# Side-chain replacements in a nanobody designed against a DUF4258 protein

The target was a bacterial DUF4258 domain-containing protein.

Target sequence: MDILTIRKKIAAGNFNIVDHALTEAFKDGISVNDIIYCINNGKIIETYPSRKRCLIFSMLNLDIPLHVAVDYSSEEIDIMTAYIPDSRSWIKFQIRKRGKK

Starting nanobody binder, numbered sequentially along the chain: QVQLVESGGGLVQPGGSLRLSCAASGFTFSKSQMNWVRQPPGKGLEWVSGISGNGDVITYADSVEGRFTIIRDNDKKMVYLQMTSLKTEDTAVYYCAKDFYVFKIRGETHYIHDSEGQGTQVTVSS

In silico complex, binder last:
Amino acid sequence: MDILTIRKKIAAGNFNIVDHALTEAFKDGISVNDIIYCINNGKIIETYPSRKRCLIFSMLNLDIPLHVAVDYSSEEIDIMTAYIPDSRSWIKFQIRKRGKK
Amino acid sequence: QVQLVESGGGLVQPGGSLRLSCAASGFTFSKSQMNWVRQPPGKGLEWVSGISGNGDVITYADSVEGRFTIIRDNDKKMVYLQMTSLKTEDTAVYYCAKDFYVFKIRGETHYIHDSEGQGTQVTVSS
């Protein structure tokens, strides 16, 4: 799944935001507008083909990174979660630190 | 400050044509999805068409597909709606909208949008 196909589904209204994604985003002060911005202006940094999921990254403004997890297993995509990535777990908010830490 | 100014509406007979224009300013136009939405008399808003920032995604409501064409000009910061084969049910106030998106939560349809203009009246009357 490429980012252009995901963006086409967003533009066409073929997407759902699951309750968990909204709940977690609101805890961090992240709006639906921020989630859409991330998809339209970000890039895919991880792909999980067996689960038909990917992780999209963007900077919302000068200081706030955002990760959005997308499930593309059906015709409509699902926004599964959105969160501010922790710098302890990510290099430049894009490269997952693996192993013990 | 976002400004969107619609024009080009008017009175037209069924089967006629009109071209609506929207002049945009106050934001990075080429990065914003632009949309036309309409409000028929006594009814709620109805999404009509959308076009992505670089123009590679174009969408239409079923009721207008094949009759209406959305066009953007990023150099002039303009979006247009070319309407042909107009019907009386196309009568509405037409709005240009910035970053209008439709999505679902628990199967229910929701909208989000940043800004829209003041609208231009289209009247299709025999």

All structures and effects on binding were computed, not measured.

1. The first mutant changed binder Gln33 to Tyr. The glutamine had rested against Ala11, in a helix of the target. Predicted binding was weaker, and the starting design remained the baseline. The tyrosine still touched Ala11, and binder Lys104 gained a contact with target Asn16, so the contacts did not explain the decline.

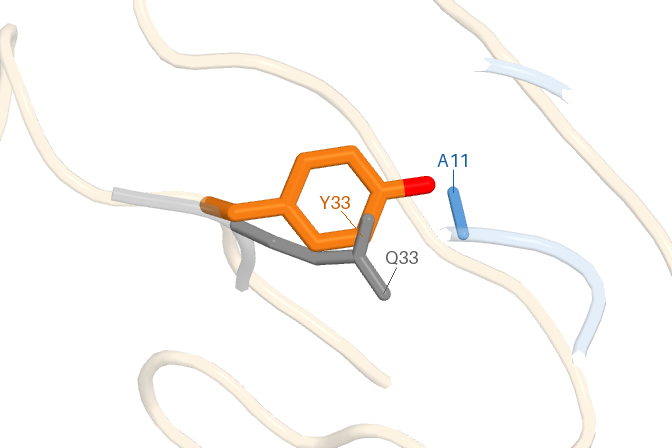
Binder Gln33 to Tyr beside target Ala11, with the old side chain in gray, the new one in orange and the target in blue. Throughout, dashed lines are the polar contacts of just the one model drawn; the text counts only contacts that most of the models share.

2. The replacement of binder Ile112 to Tyr altered a side chain that lay against the helical target residues Val32 and Asn33. The calculation strongly disfavored it. No reliable model of the complex emerged, leaving no new contacts to examine. A long, rigid ring may have fitted poorly on a surface that accommodated a compact aliphatic group.

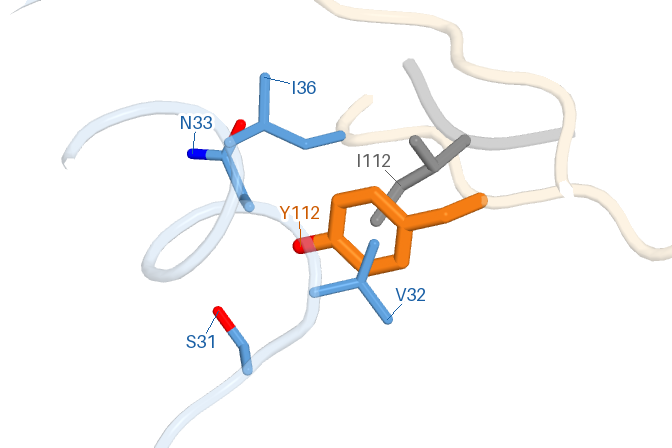
Binder Ile112 to Tyr, with target Ser31, Val32, Asn33 and Ile36.

3. Changing binder Gln33 to Ala cut the side chain that met target Ala11 back to a methyl group. This mutant came out far behind in the prediction, and its placement on the target was uncertain. Alanine presumably lacked the reach to fill the glutamine's space, and it offered nothing in place of the polar amide.

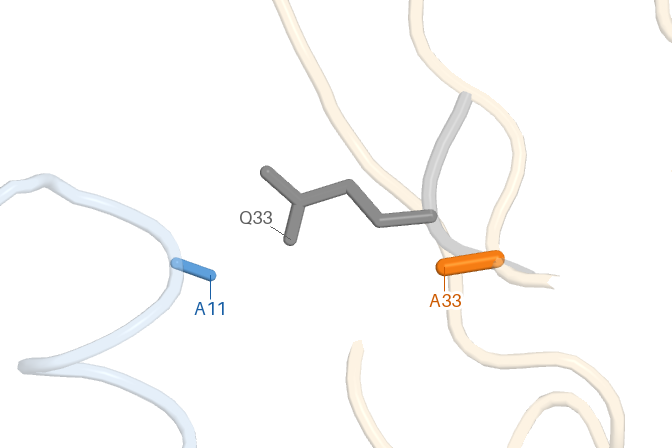
Binder Gln33 to Ala, shown next to target Ala11.

4. The next mutant took binder Tyr101 to Leu. The tyrosine had packed against target Ile10 and Ile36 and formed a hydrogen bond with target Asn40. The replacement was predicted to be severely damaging, with no dependable bound arrangement. Leucine is hydrophobic but has neither a broad ring nor a hydroxyl, and either loss could have been responsible.

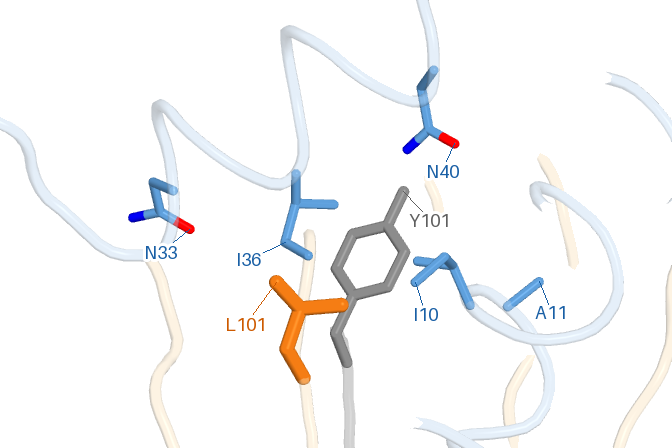
Binder Tyr101 to Leu among target Ile10, Ala11, Asn33, Ile36 and Asn40.

5. Binder Val102 to Tyr enlarged a residue that had only grazed target Gly13 and Phe15. Predicted binding was much weaker, and the mutant could not be positioned with confidence. Although the valine made little contact, it sat between the binder's interface residues Tyr101 and Phe103, where another bulky ring may have disturbed the fit of the loop.

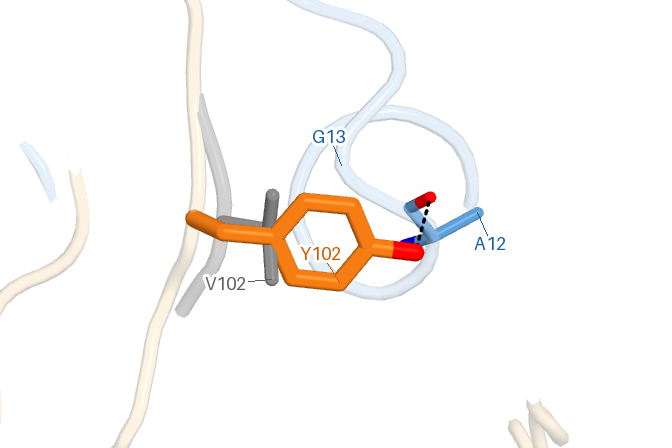
Binder Val102 to Tyr near target Ala12 and Gly13.

6. Binder Lys31 to His involved a position with no consistent contact with the target. The replacement was predicted to be tolerated, leaving the mutant about level with the baseline, and it was not carried forward. Histidine found no steady partner either, which suggested that the lysine's positive charge contributed little to recognition.

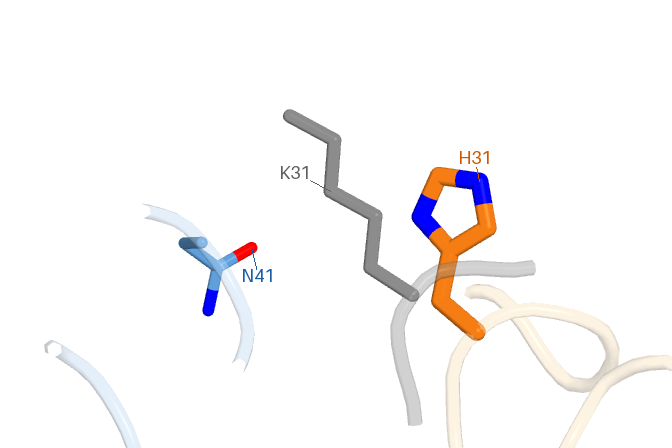
Binder Lys31 to His, drawn with target Asn41.

7. Binder Ile112 to Arg put a long, charged side chain where isoleucine had touched target Val32 and Asn33. The mutant fell far behind the baseline in the prediction and yielded no trustworthy complex. Taken with the tyrosine result, this suggested a site suited to a modest nonpolar group. A guanidinium group is costly to withdraw from water unless it finds a partner.

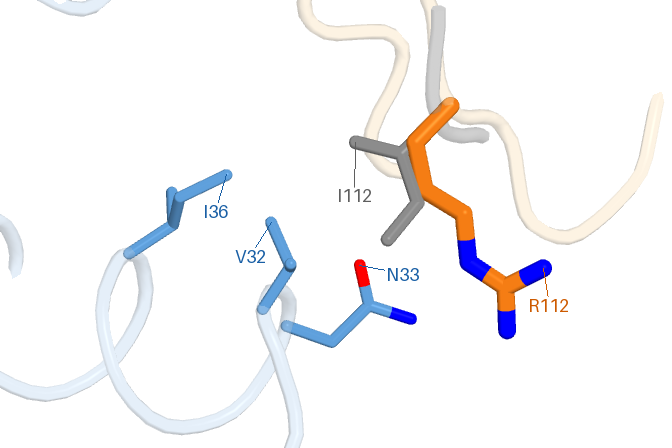
Binder Ile112 to Arg alongside target Val32, Asn33 and Ile36.

8. With binder Gln33 to Phe, a nonpolar ring replaced the amide beside target Ala11. The calculation disfavored this heavily and settled on no clear binding mode. Tyrosine, which differs only by a hydroxyl, had cost less, so a polar tip appeared to matter here, even though no hydrogen bond from this position to the target had been identified.

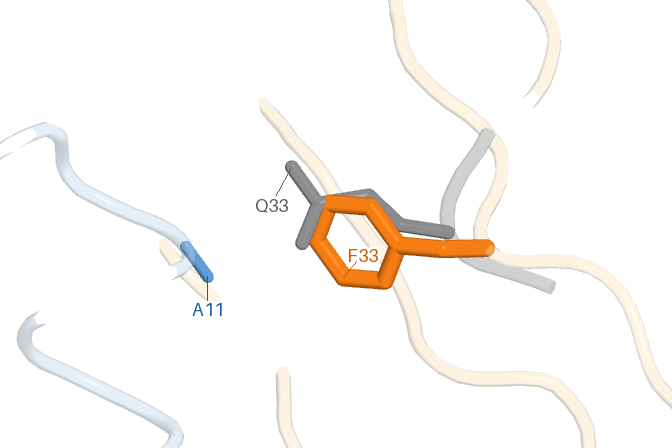
Binder Gln33 to Phe, together with target Ala11.

9. Binder Gln33 to Ile exchanged the same neighbor of target Ala11 for a branched hydrocarbon. Predicted binding was far weaker, and the geometry of the complex was left in doubt. Small, aromatic and branched nonpolar residues had now all fared very poorly, consistent with a need for both reach and polarity. The baseline kept its glutamine.

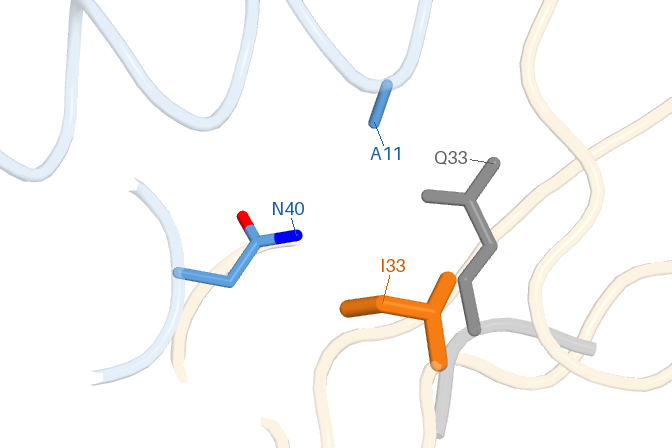
Binder Gln33 to Ile, with target Ala11 and Asn40.

10. Binder Thr59 to Val swapped a hydroxyl for a methyl group on a residue that touched target Ala12. The replacement was predicted to be advantageous, and this mutant became the baseline. Valine contacted target Lys8 and Ala11 as well as Ala12. Elsewhere, binder Val57 gained a contact with target Arg7, and binder Lys104 with target Asn16. Because threonine and valine are nearly the same shape, the gain probably came from a better chemical match to the alanine methyl groups on the helix.

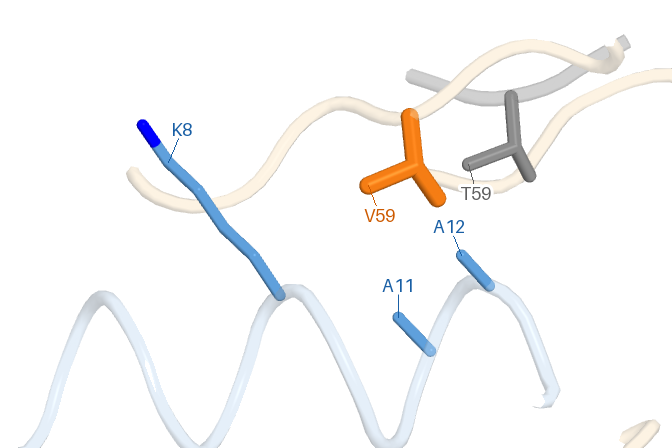
Binder Thr59 to Val facing target Lys8, Ala11 and Ala12.

11. Binder Val59 to Ile added a carbon to the valine newly seated against target Lys8, Ala11 and Ala12. In the prediction, the mutant came out far behind the new baseline. Isoleucine retained Ala11 and Ala12 but lost Lys8, and binder Trp47 lost a contact it had made with target Ala12. The extra bulk may have crowded a closely fitted patch, although these modest contact changes did not fully account for so large an effect.

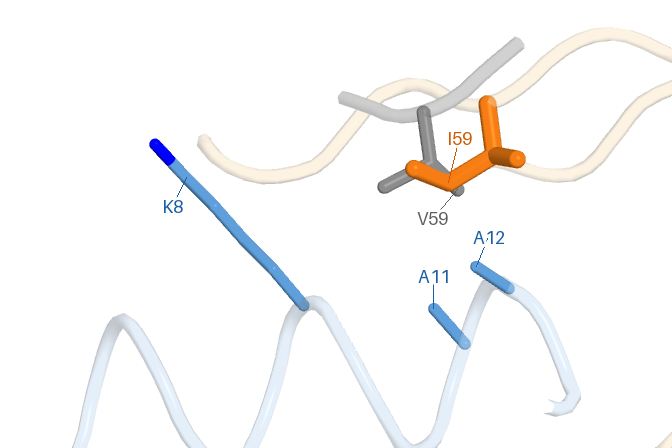
Binder Val59 to Ile beside target Lys8, Ala11 and Ala12.

12. The next replacement was binder Arg106 to Trp. The arginine had lain against target Asp19 and formed a salt bridge with it. Predicted binding weakened sharply. Tryptophan stayed in contact with the aspartate, but the salt bridge was gone, implying that this site rewarded a complementary charge more than simple coverage by a large side chain.

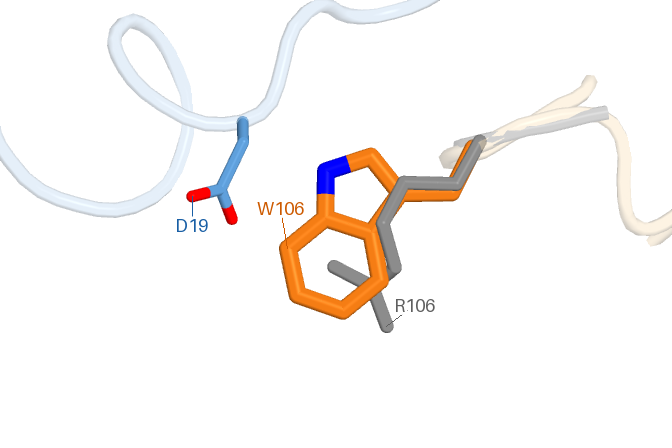
Binder Arg106 to Trp opposite target Asp19.

13. Binder Phe103 to His changed the ring that nestled against target Phe15, Ile17 and Val32. This was predicted to be highly damaging, and no convincing bound structure was obtained. Histidine is aromatic but smaller and much more polar than phenylalanine, which probably made it a poor partner for this hydrophobic cluster spanning a strand and a helix.

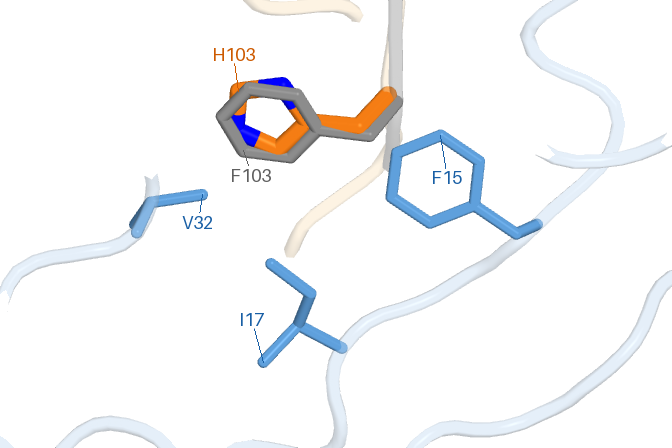
Binder Phe103 to His amid target Phe15, Ile17 and Val32.

14. Binder Val102 to Asp introduced a negative charge where valine had lightly brushed target Gly13 and Phe15. The mutant was strongly disfavored by the calculation, which could not place it reliably. A carboxylate held so close to the backbone may have been partly shielded from water without compensation, or it may have altered the shape of the binder loop.

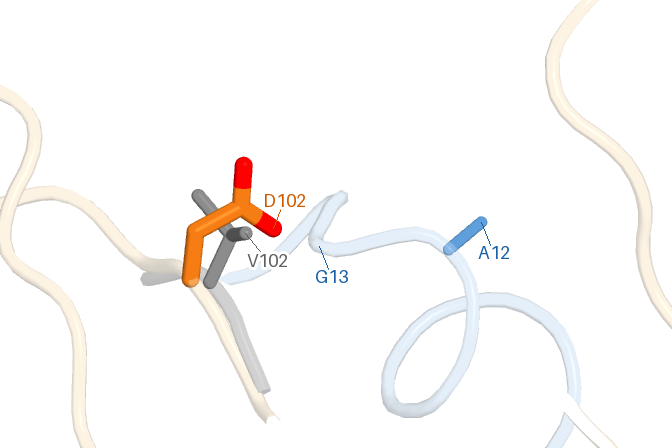
Binder Val102 to Asp, with target Ala12 and Gly13.

15. Binder Val59 to Met substituted a longer, flexible chain for the valine that met target Lys8, Ala11 and Ala12. The mutant came out behind in the prediction, so valine was retained. Methionine touched only Ala11. Like isoleucine, it seemed too large for the site, though its flexibility may have made the penalty milder.

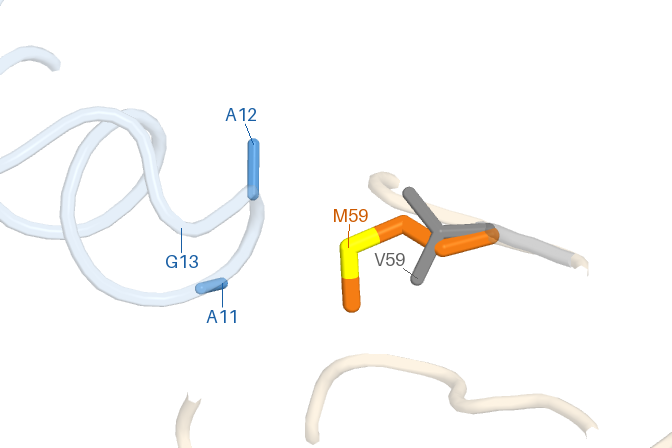
Binder Val59 to Met near target Ala11, Ala12 and Gly13, with the old binder superimposed on the new pose.

16. Binder Val57 to Ile lengthened a side chain that, in the baseline, leaned on target Arg7 and Lys8. The calculation favored the replacement, and it joined Val59 in a new baseline. Isoleucine kept those partners and also reached target Leu4, while binder Val59 gave up its contact with target Lys8. The added carbon probably helped by extending nonpolar packing along the helix. The same enlargement had been strongly disfavored at position 59, a reminder that nearby sites can differ in the room they offer.

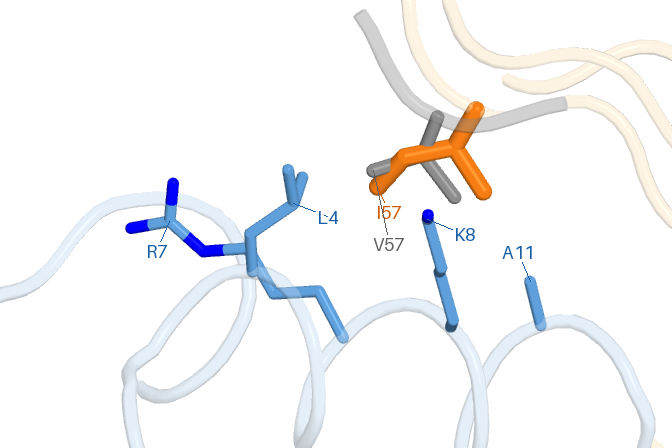
Binder Val57 to Ile along target Leu4, Arg7, Lys8 and Ala11.

17. Binder Phe103 to Leu placed an aliphatic group where the phenyl ring had engaged target Phe15, Ile17 and Val32. Predicted binding was much weaker than for the baseline, and the model gave no secure orientation on the target. Since neither histidine nor leucine could stand in, the site appeared to require the size, flatness and hydrophobicity of phenylalanine in combination.

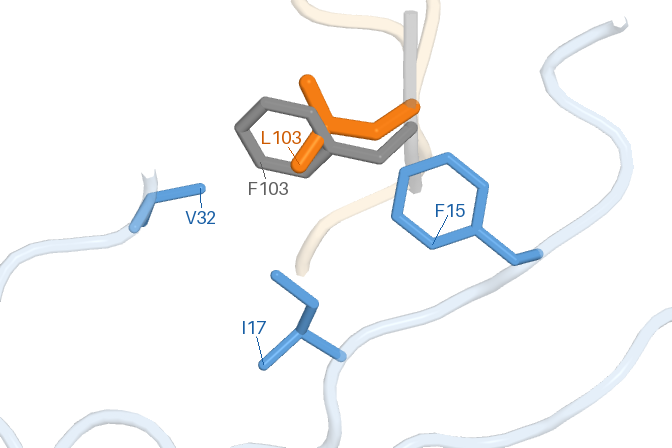
Binder Phe103 to Leu, shown with target Phe15, Ile17 and Val32.

18. Binder Val102 to Gln brought a neutral, polar side chain to the position that skimmed target Gly13 and Phe15. This mutant came out ahead in the prediction and became the baseline. Glutamine still made only glancing contacts, now including target Ala12, and these scarcely explained the gain. A flexible amide may have suited a partly exposed position while avoiding the bulk of tyrosine and the charge of aspartate.

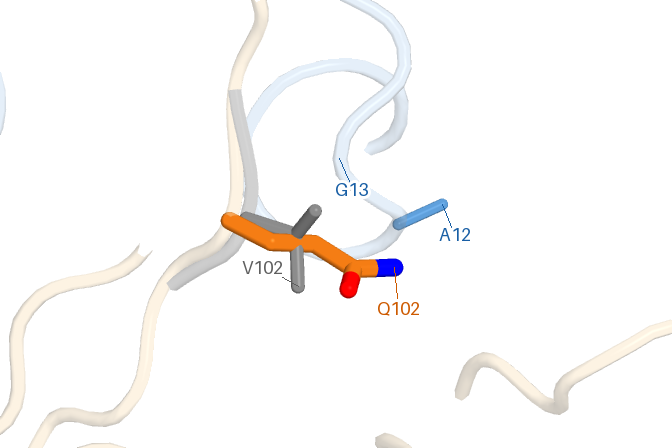
Binder Val102 to Gln next to target Ala12 and Gly13.

The best design overall combined the binder replacements Thr59 to Val, Val57 to Ile and Val102 to Gln. Its predicted binding was far stronger than that of the starting nanobody, and its interface was modelled with confidence.

Final sequence: QVQLVESGGGLVQPGGSLRLSCAASGFTFSKSQMNWVRQPPGKGLEWVSGISGNGDIIVYADSVEGRFTIIRDNDKKMVYLQMTSLKTEDTAVYYCAKDFYQFKIRGETHYIHDSEGQGTQVTVSS

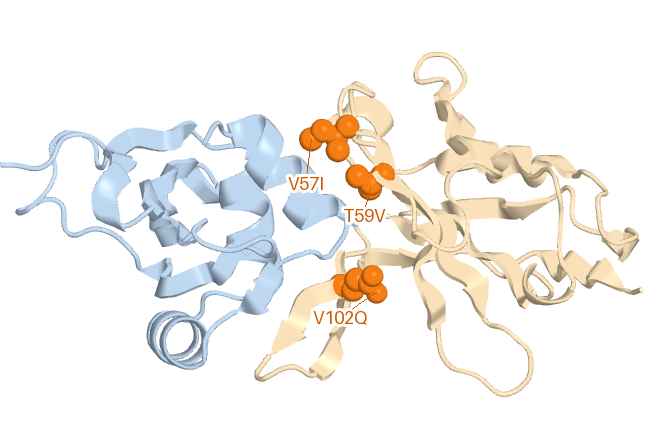
The whole final complex, with the target in pale blue, the binder in pale orange and the changed side chains Ile57, Val59 and Gln102 as orange spheres.

The predictions favored a binder that preserved the contacts of its long loop. Binder Tyr101 supplied a ring against target Ile10, Ala11 and Ile36 and a hydrogen bond to Asn40. Binder Phe103 covered target Phe15, Ile17 and Val32, while the aliphatic binder Ile112 met target Val32, Asn33 and Ile36. Binder Arg106 provided a positive charge for target Asp19. Binder Lys104 formed backbone hydrogen bonds with target Phe15 and Ile17 and a salt bridge with Glu76, and binder Ile105 touched target Leu22, although neither position was varied.

Along the target helix from Leu4 to Ala12, the calculation preferred closely sized nonpolar groups: isoleucine at binder position 57 and valine at 59, with Trp47 and the polar Gln33 also in contact. At the edge of the interface, it preferred neutral, flexible glutamine at binder position 102. The binder changes to avoid, by these predictions, were nonpolar residues or tyrosine at 33, side chains larger than valine at 59, leucine at 101, tyrosine or aspartate at 102, smaller or more polar groups at 103, loss of the charge at 106, and bulky or charged residues at 112.